# Swapping residues in a minibinder against a cupin domain-containing protein

The target was a cupin domain-containing protein from Actinomycetes.

Target sequence: MKSDDPCQLIEPVTVNRSALEVFSSDTPRVKGRWIVEPKATGWDDYALSEWELTRAGMSDYHPHDEVTFVLEGELRIRVDETTVVGRPGDTITVPAGSTGHYWAPTYARMLGIYGPNPDGAASEYLDYWEIDDQA

Starting minibinder: MKKSKEMKEAKKKVDKLVEKLAKSKDKEEKAKLLTEAADELRPIFPSSFARYVIANYIAVGVKKVGKEKGIDVSDSLEMVDNIN

In silico complex, binder last:
């Protein structure tokens, strides 16, 4: 039966099943996807990504807070002189205005939660490096 | 921590297009310039995940020009958010 109520009955629950994709041709060991996209004009709540590093690291600057939730593997994060190791189930908060250095000697997959960023202040994507162990 | 020669050359072209984009007063000219700027970066950032990187780089440039020249760039930034 179809509802004729002028109040819109919208399904609040969705499933996002997009695939992880390479971040750039210069960073082949970084993959990710946006689940909730950030905007250049800003956002009042959060943006959300799933991303992974495979024997690689990267650094970036965010004017907003970032929370990293580790889904799989082992992630290293350095801000200033502090390095932490995240394992599945760990949450790591990187405060607004930080340059974060993220790397996975083997593999890590995580959710990234970003913001708020109401003014749309820009992030900076800085470094990328590969880690080639000789096991 | 290495940037390709392709990335450096693309950024140089994009910076010129962004300057024109920020200064333009014609919506259709802005759309053309924005598309051209994004297309310079798209071979390097081909995925939908990378779309925000393209948008972010262009928006930074637009904001910088707006600040330096005293130009209102609100319309240009709205268009940047709709980059495909």
């Amino acid at each position: 039966m179809k509802s004729d109520d002028p109040c819109q009955l919208i399904e609040p629950v969705t499933v996002n099943r997009s695939a992880l994709e390479v971040f750039s041709s210069d960073t082949p060991r970084v993959k990710g996807r946006w689940i909730v996209e950030p905007k250049a004009t800003g956002w009042d709540d959060y943006a959300l990504s799933e991303w992974e590093l495979t024997r690689a690291g990267m650094s970036d600057y965010h004017p907003h807070d970032e929370v990293t939730f580790v889904l799989e593997g082992e992630l290293r994060i350095r801000v200033d002189e502090t390095t932490v190791v995240g394992r599945p189930g760990d949450t790591i908060t990187v405060p607004a205005g930080s340059t974060g250095h993220y790397w996975a000697p083997t593999y890590a997959r995580m959710l990234g939660i970003y913001g708020p960023n109401p003014d749309g202040a820009a992030s900076e994507y800085l470094d990328y490096w590969e880690i080639d162990d000789q096991a | 921590m290495k940037k390709s020669k392709e990335m450096k050359e693309a950024k140089k072209k994009v910076d010129k297009l962004v300057e024109k984009l920020a200064k333009s007063k014609d919506k259709e000219e802005k759309a053309k310039l924005l598309t051209e700027a994004a297309d310079e970066l798209r071979p390097i950032f081909p995925s939908s995940f990378a779309r925000y990187v393209i948008a972010n780089y262009i928006a930074v440039g637009v904001k910088k020009v707006g600040k330096e020249k005293g130009i209102d760039v609100s319309d240009s930034l709205e268009m940047v958010d709709n980059i495909n």

All structures and effects described here came from computation, and none was measured at the bench.

## Trial 1: S48->V

In the starting design, the first reference, S48 in binder helix 3 hydrogen-bonded to target E21 through both its side chain and its backbone. Valine was predicted to diminish binding. The variant could not be placed reliably on the target, so the missing hydroxyl was only a plausible cause.

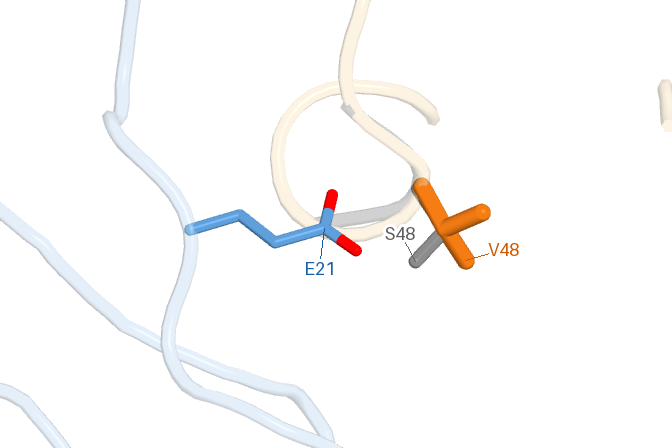
S48->V beside target E21, with the old side chain gray, the new one orange and target residues blue. In every panel, a dashed line is a polar contact in that particular model; the text counts only contacts that most of the models share.

## Trial 2: P43->Y/D81->S

Binder P43, in helix 2, grazed target S25. D81, in helix 4, lay against the target's K39-T41 loop, hydrogen-bonding to the backbone of A40 and T41 and to the T41 side chain. The pair brought a large predicted loss, and the binding geometry became uncertain. Serine may have been too short to replace aspartate, though either swap could have been responsible.

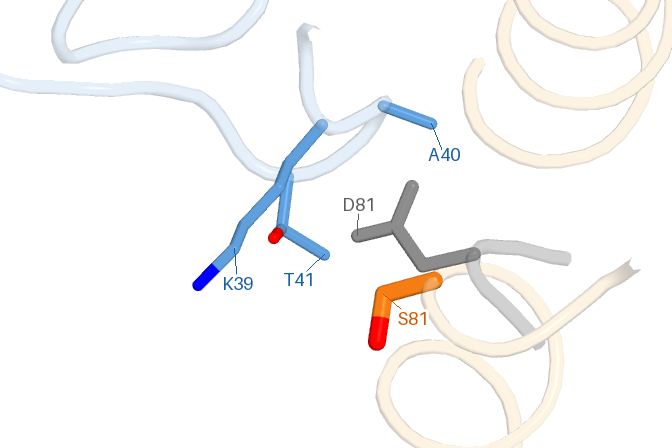
D81->S with target K39, A40 and T41.

## Trial 3: M7->K/N56->Y

M7, in binder helix 1, had marginal contact with target D26, while N56, in helix 3, hydrogen-bonded to the backbone of target S123. This variant was expected to be a weaker binder. No dependable complex emerged to show whether the added charge or the bulky ring mattered more.

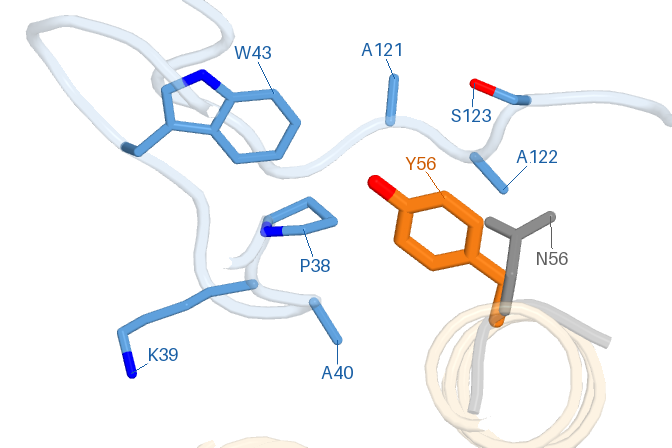
N56->Y among target P38-A40, W43 and A121-S123.

## Trial 4: E78->A/D81->R

Both swaps removed acids from binder helix 4, where E78 brushed target T41 and D81 held the loop around it. Predicted binding fell sharply, and the new contacts could not be resolved. A carboxylate can accept hydrogen bonds from backbone NH groups, whereas arginine's side chain is a donor, which may have contributed.

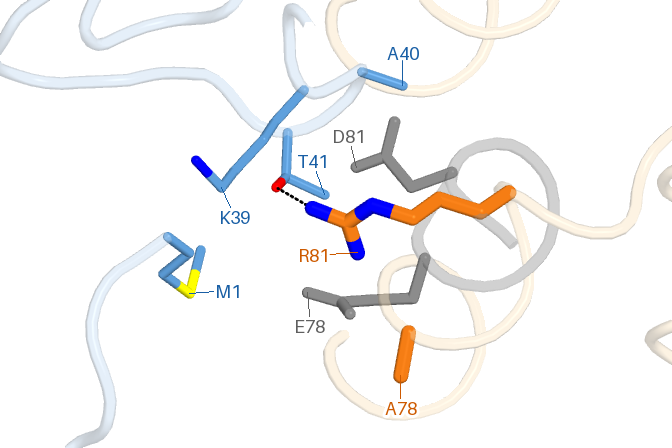
E78->A/D81->R near target K39, A40 and T41.

## Trial 5: F49->K

Binder F49, in helix 3, rested on target F23 and the K31-W34 stretch, with a backbone hydrogen bond to W34. Lysine gave a predicted loss and no trustworthy docking arrangement. A charged group was probably a poor match for this partly aromatic surface.

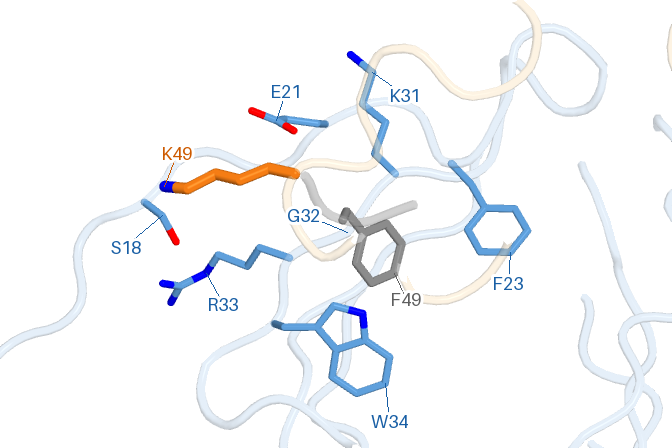
F49->K, with the variant overlaid on the earlier pose, near target F23 and K31-W34.

## Trial 6: R51->N/D81->T

R51, in binder helix 3, formed a salt bridge with target E37, and D81 gripped the target's K39-T41 loop. Replacing both was predicted to diminish binding greatly, and the binder's placement was unclear. Every variant lacking D81 had fared badly, suggesting that the aspartate mattered, although it was never changed alone.

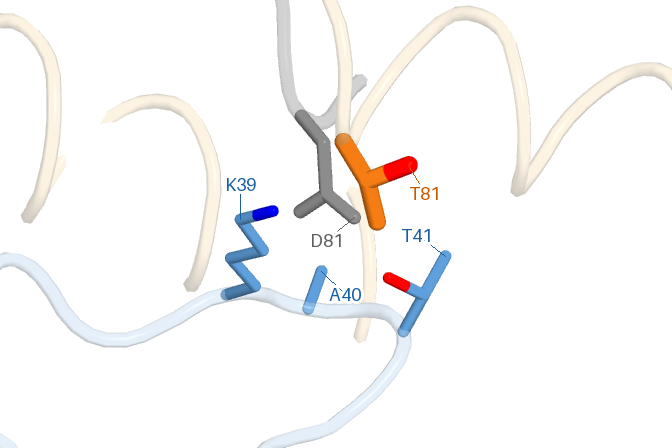
D81->T, with the variant overlaid on the earlier pose, beside target K39, A40 and T41.

## Trial 7: K3->V

K3, in the binder's N-terminal loop, only skimmed target L126. With valine, predicted binding was essentially unchanged, and the swap was not kept. V3 found no lasting partner, and binder Y52 lost contact with target K39. The lysine apparently contributed little.

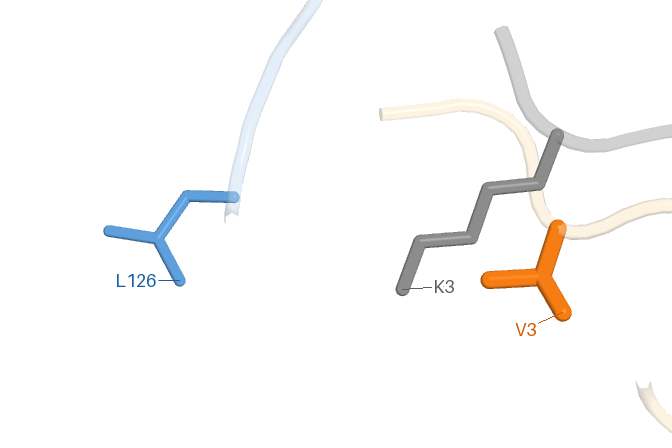
K3->V near target L126.

## Trial 8: I44->W

Binder I44, in helix 2, used its backbone to hydrogen-bond with target S25. Tryptophan made no appreciable predicted difference, so the reference stood. W44 retained the backbone-to-backbone bond, while binder Y52 traded target K39 for Y125. A contact made through the main chain probably depended little on the side chain.

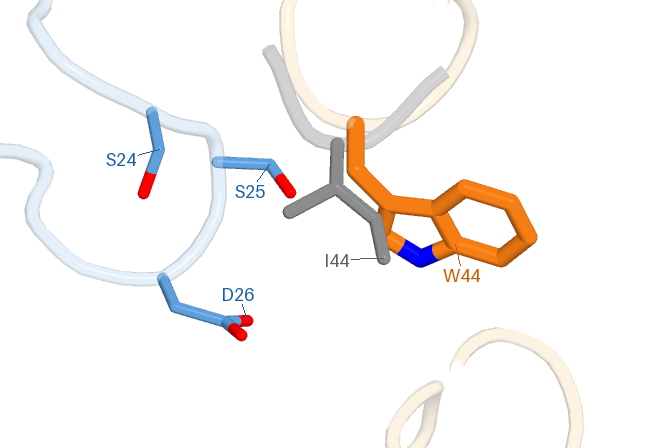
I44->W with target S24, S25 and D26.

## Trial 9: Y57->H

Y57, in binder helix 3, had no consistent contact with the target. Histidine was predicted to boost binding, and this design became the reference.

H57 hydrogen-bonded to the backbone of target S123, and the binder shifted. Its K5 and E6 gained hydrogen bonds to target D26 and S25, respectively, while its I44 and S47 lost theirs to S25 and V22. The smaller ring probably put a polar nitrogen within reach of S123, though the repositioning may also have helped.

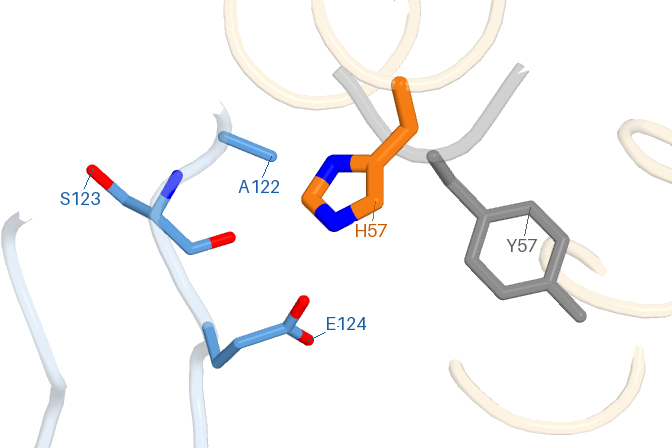
Y57->H beside target A122, S123 and E124.

## Trial 10: E6->T/F45->S

In the new reference, E6 in binder helix 1 hydrogen-bonded to target S25 and D26, with its negative charge close to that of D26. Binder loop residue F45 leaned on target S24. The double swap was expected to give a weaker binder.

The pose moved, T6 made no stable contact, and S45 hardly reached S24. Losing the phenyl ring's packing may have outweighed any relief of charge repulsion, but the swaps were not separated.

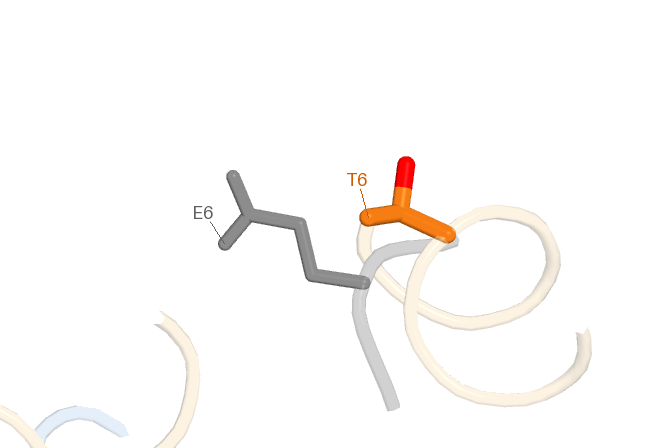
E6->T, with the old binder overlaid on the new pose and no target residue near enough to draw.

## Trial 11: E6->A

Here binder E6 alone was replaced, removing the carboxylate next to target S25 and D26. The result was a predicted gain, and A6 joined H57 in the reference.

A6 kept a backbone hydrogen bond to D26. Binder I44 and N56 recovered their bonds to target S25 and S123, and binder S47 reached the backbone of G32. Removing repulsion between neighboring acids was likely worth more than the glutamate's hydrogen bonds.

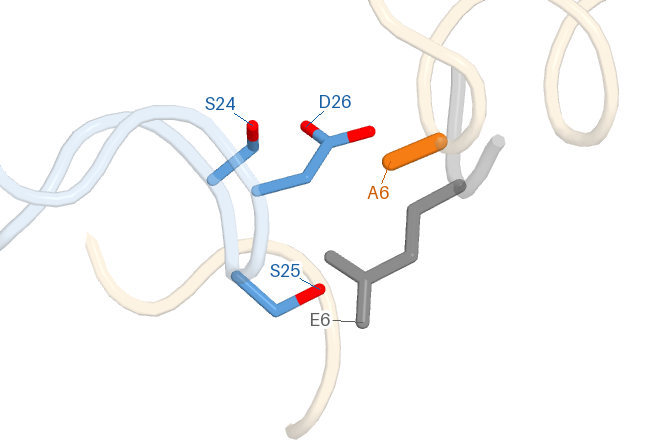
E6->A with target S24, S25 and D26.

## Trial 12: I44->K/S48->Y

Binder I44 and S48 now made backbone hydrogen bonds to target S25 and W34, respectively. Together, these swaps were predicted to diminish binding.

Both bonds survived, and Y48 spread over target G32-W34 and hydrogen-bonded to target S49. However, binder S47, F49 and N56 lost contacts with target G32, Y114 and S123. Fitting the ring may have disturbed its neighbors, although an effect of the lysine could not be excluded.

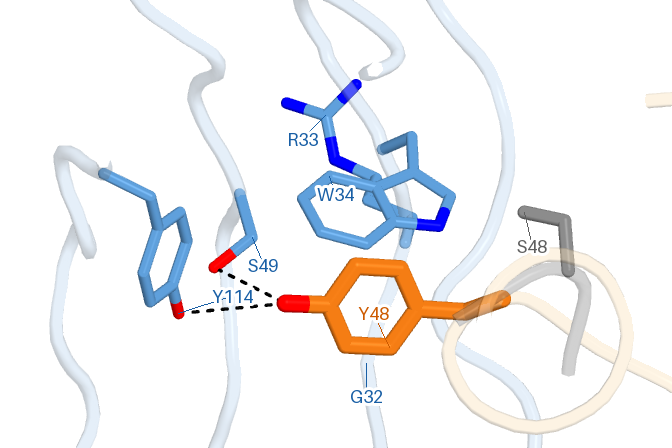
S48->Y with target G32-W34, S49 and Y114.

## Trial 13: K20->E

K20, in binder helix 1, had no persistent target partner. Reversing its charge left predicted binding about level, and the reference stayed. E20 did not engage the target either, which probably explained the indifference.

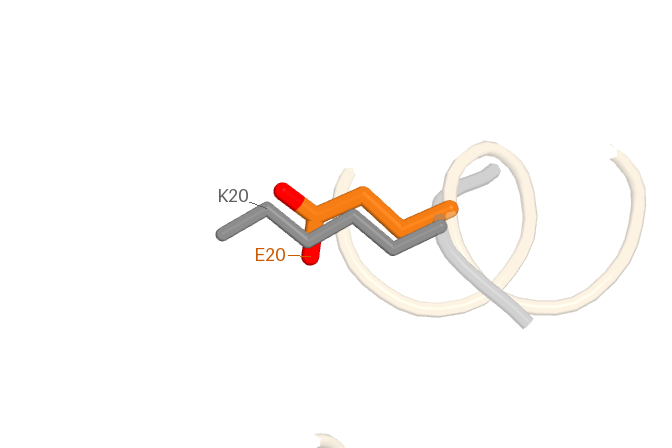
K20->E, with no target residue near enough to draw.

## Trial 14: A50->Y

The methyl group of A50, in binder helix 3, sat against target F23. Tyrosine produced a predicted loss. It touched target F23 and S24, but binder M7 left F23, and binder K2 and S47 lost backbone bonds to target Y128 and V22. The site seemed too tight to take a ring without costs elsewhere.

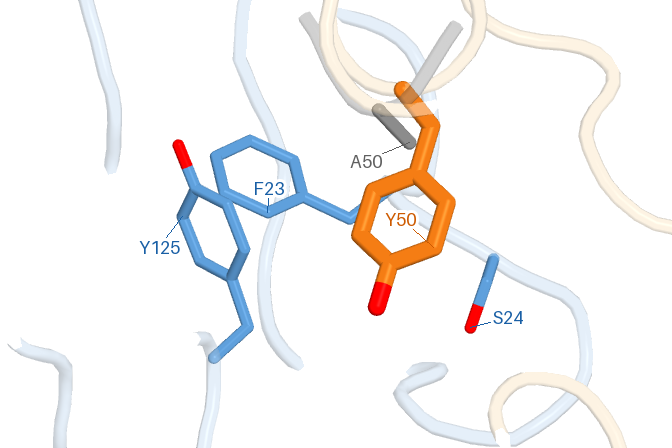
A50->Y with target F23, S24 and Y125.

## Trial 15: S4->F

S4, in the binder's N-terminal loop, hydrogen-bonded to target D26. The phenylalanine variant was expected to bind about as well as the reference and was not adopted. F4 contacted target F23, T27, M58 and Y125-Y128, while binder N56 lost its bond to S123. The added packing may have merely offset the lost hydrogen bonds.

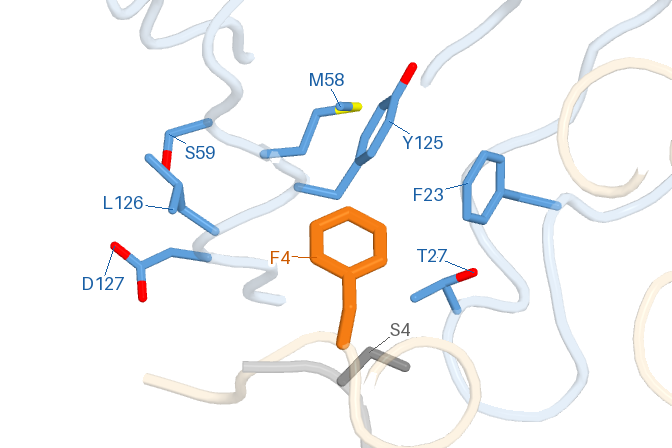
S4->F among target F23, T27, M58 and Y125-D127.

## Trial 16: S4->L/F49->P

Binder S4 still bonded to target D26, and binder F49 lay against target F23, W34, S49 and Y114. The pair was predicted to boost binding, and both swaps entered the reference.

L4 ran along the target's Y125-Y128 strand, and P49 nestled against F23 and G32-W34. Nearby, binder P46 met target V22, and binder S47 and S48 gained hydrogen bonds to the backbone of F23 and W34, although some bonds elsewhere disappeared. Proline often suits a helix's first turn and may have steadied this segment, but this trial alone could not assign credit.

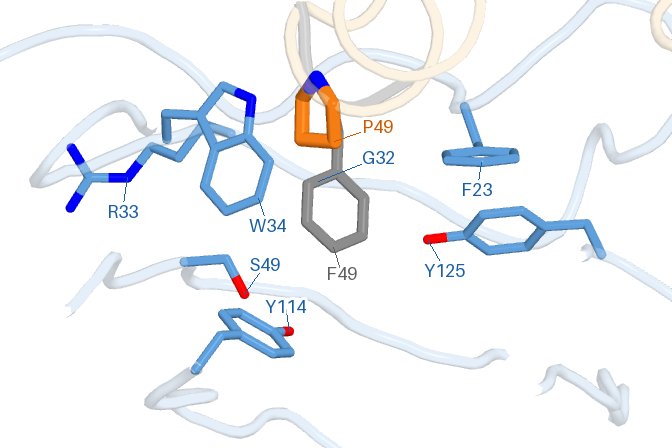
F49->P with target F23, G32-W34, S49, Y114 and Y125.

## Trial 17: P49->F

This swap restored phenylalanine where binder P49 met target F23 and G32-W34, leaving L4 in place. The variant was expected to be a much weaker binder.

F49 covered the same residues, but binder S47 no longer rested on F23, and the S48 side chain lost its bond to the W34 backbone. The reversal isolated proline's importance alongside L4. Its advantage probably lay in positioning its neighbors.

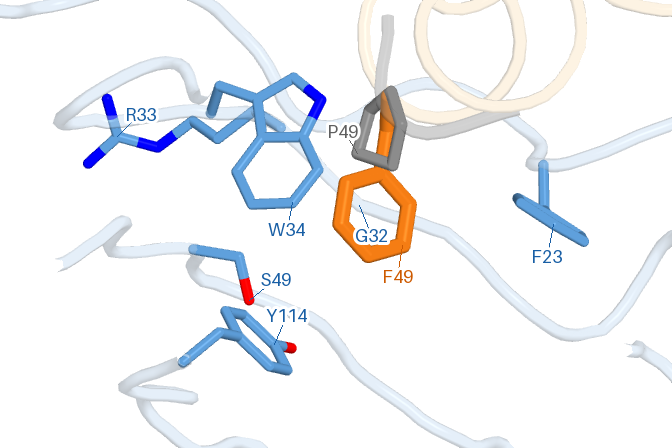
P49->F with target F23, G32-W34, S49 and Y114.

## Trial 18: V53->F

V53, in binder helix 3, pressed against target Y125. Enlarging it to phenylalanine caused a large predicted loss. F53 reached both Y125 and F23, but binder M7 lost F23, and binder P46 parted from target V22 and S24. The ring likely crowded an already occupied surface.

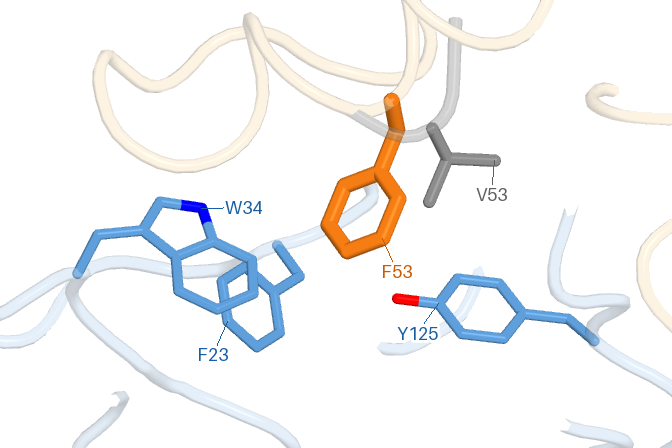
V53->F with target F23, W34 and Y125.

## Trial 19: V53->A

The same binder valine, against target Y125, was shortened to alanine. This too was predicted to diminish binding greatly. A53 touched target F23 instead of Y125, binder P46 again lost its contacts, and binder S47 lost its backbone bond to V22. Valine's intermediate size appeared to set a spacing that neither replacement preserved.

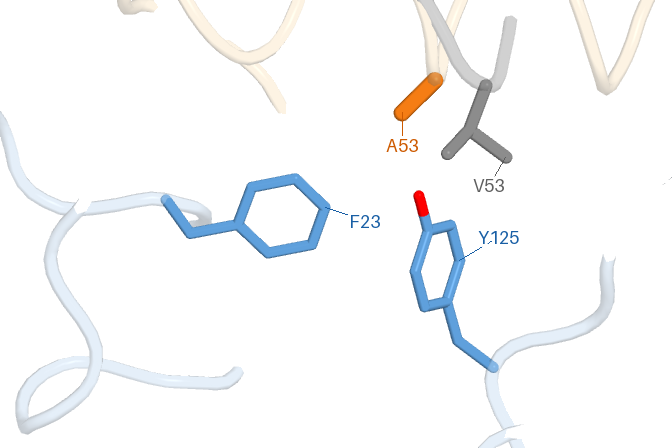
V53->A with target F23 and Y125.

## The final design: S4->L/E6->A/F49->P/Y57->H

The best design came from trial 16 and was expected to be a much stronger binder than the start, with a confidently modelled interface.

Final sequence: MKKLKAMKEAKKKVDKLVEKLAKSKDKEEKAKLLTEAADELRPIFPSSPARYVIANHIAVGVKKVGKEKGIDVSDSLEMVDNIN

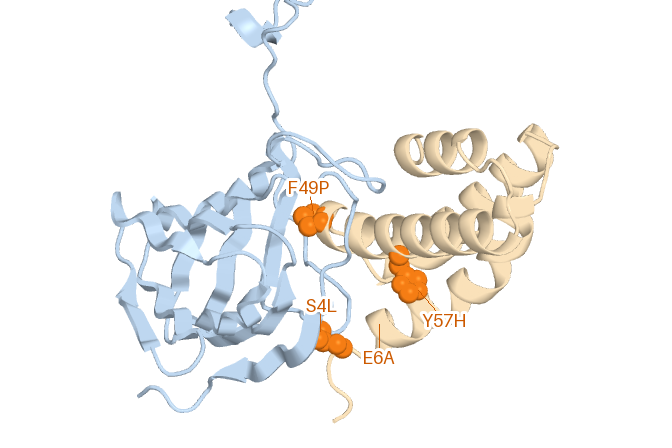
The final complex, with the target pale blue, the binder pale orange and side chains that differ from the start as orange spheres.

## What this target wanted from a binder

The predictions favored compact, nonpolar side chains on binder helix 3 against target F23, W34 and Y125. Proline at 49 and valine at 53 had the clearest support, with alanine preferred to tyrosine at 50. L4 covered the target's Y125-Y128 strand, but no benefit of its own was shown.

Around this center, the predictions favored polar groups able to reach exposed target backbone: histidine at binder position 57, serine at 48 and, on evidence from paired swaps, aspartate at 81. The H57 bond to target S123 was not among the final contacts, so its benefit may have been indirect. At binder position 6, facing target D26, small, neutral alanine was preferred.

The binder features to avoid were an acid at 6, lysine at 49, aromatic bulk at 50 or 53, alanine at 53 and, probably, the loss of D81. Larger side chains often touched more of the target without improving predicted binding, likely because they unsettled contacts nearby.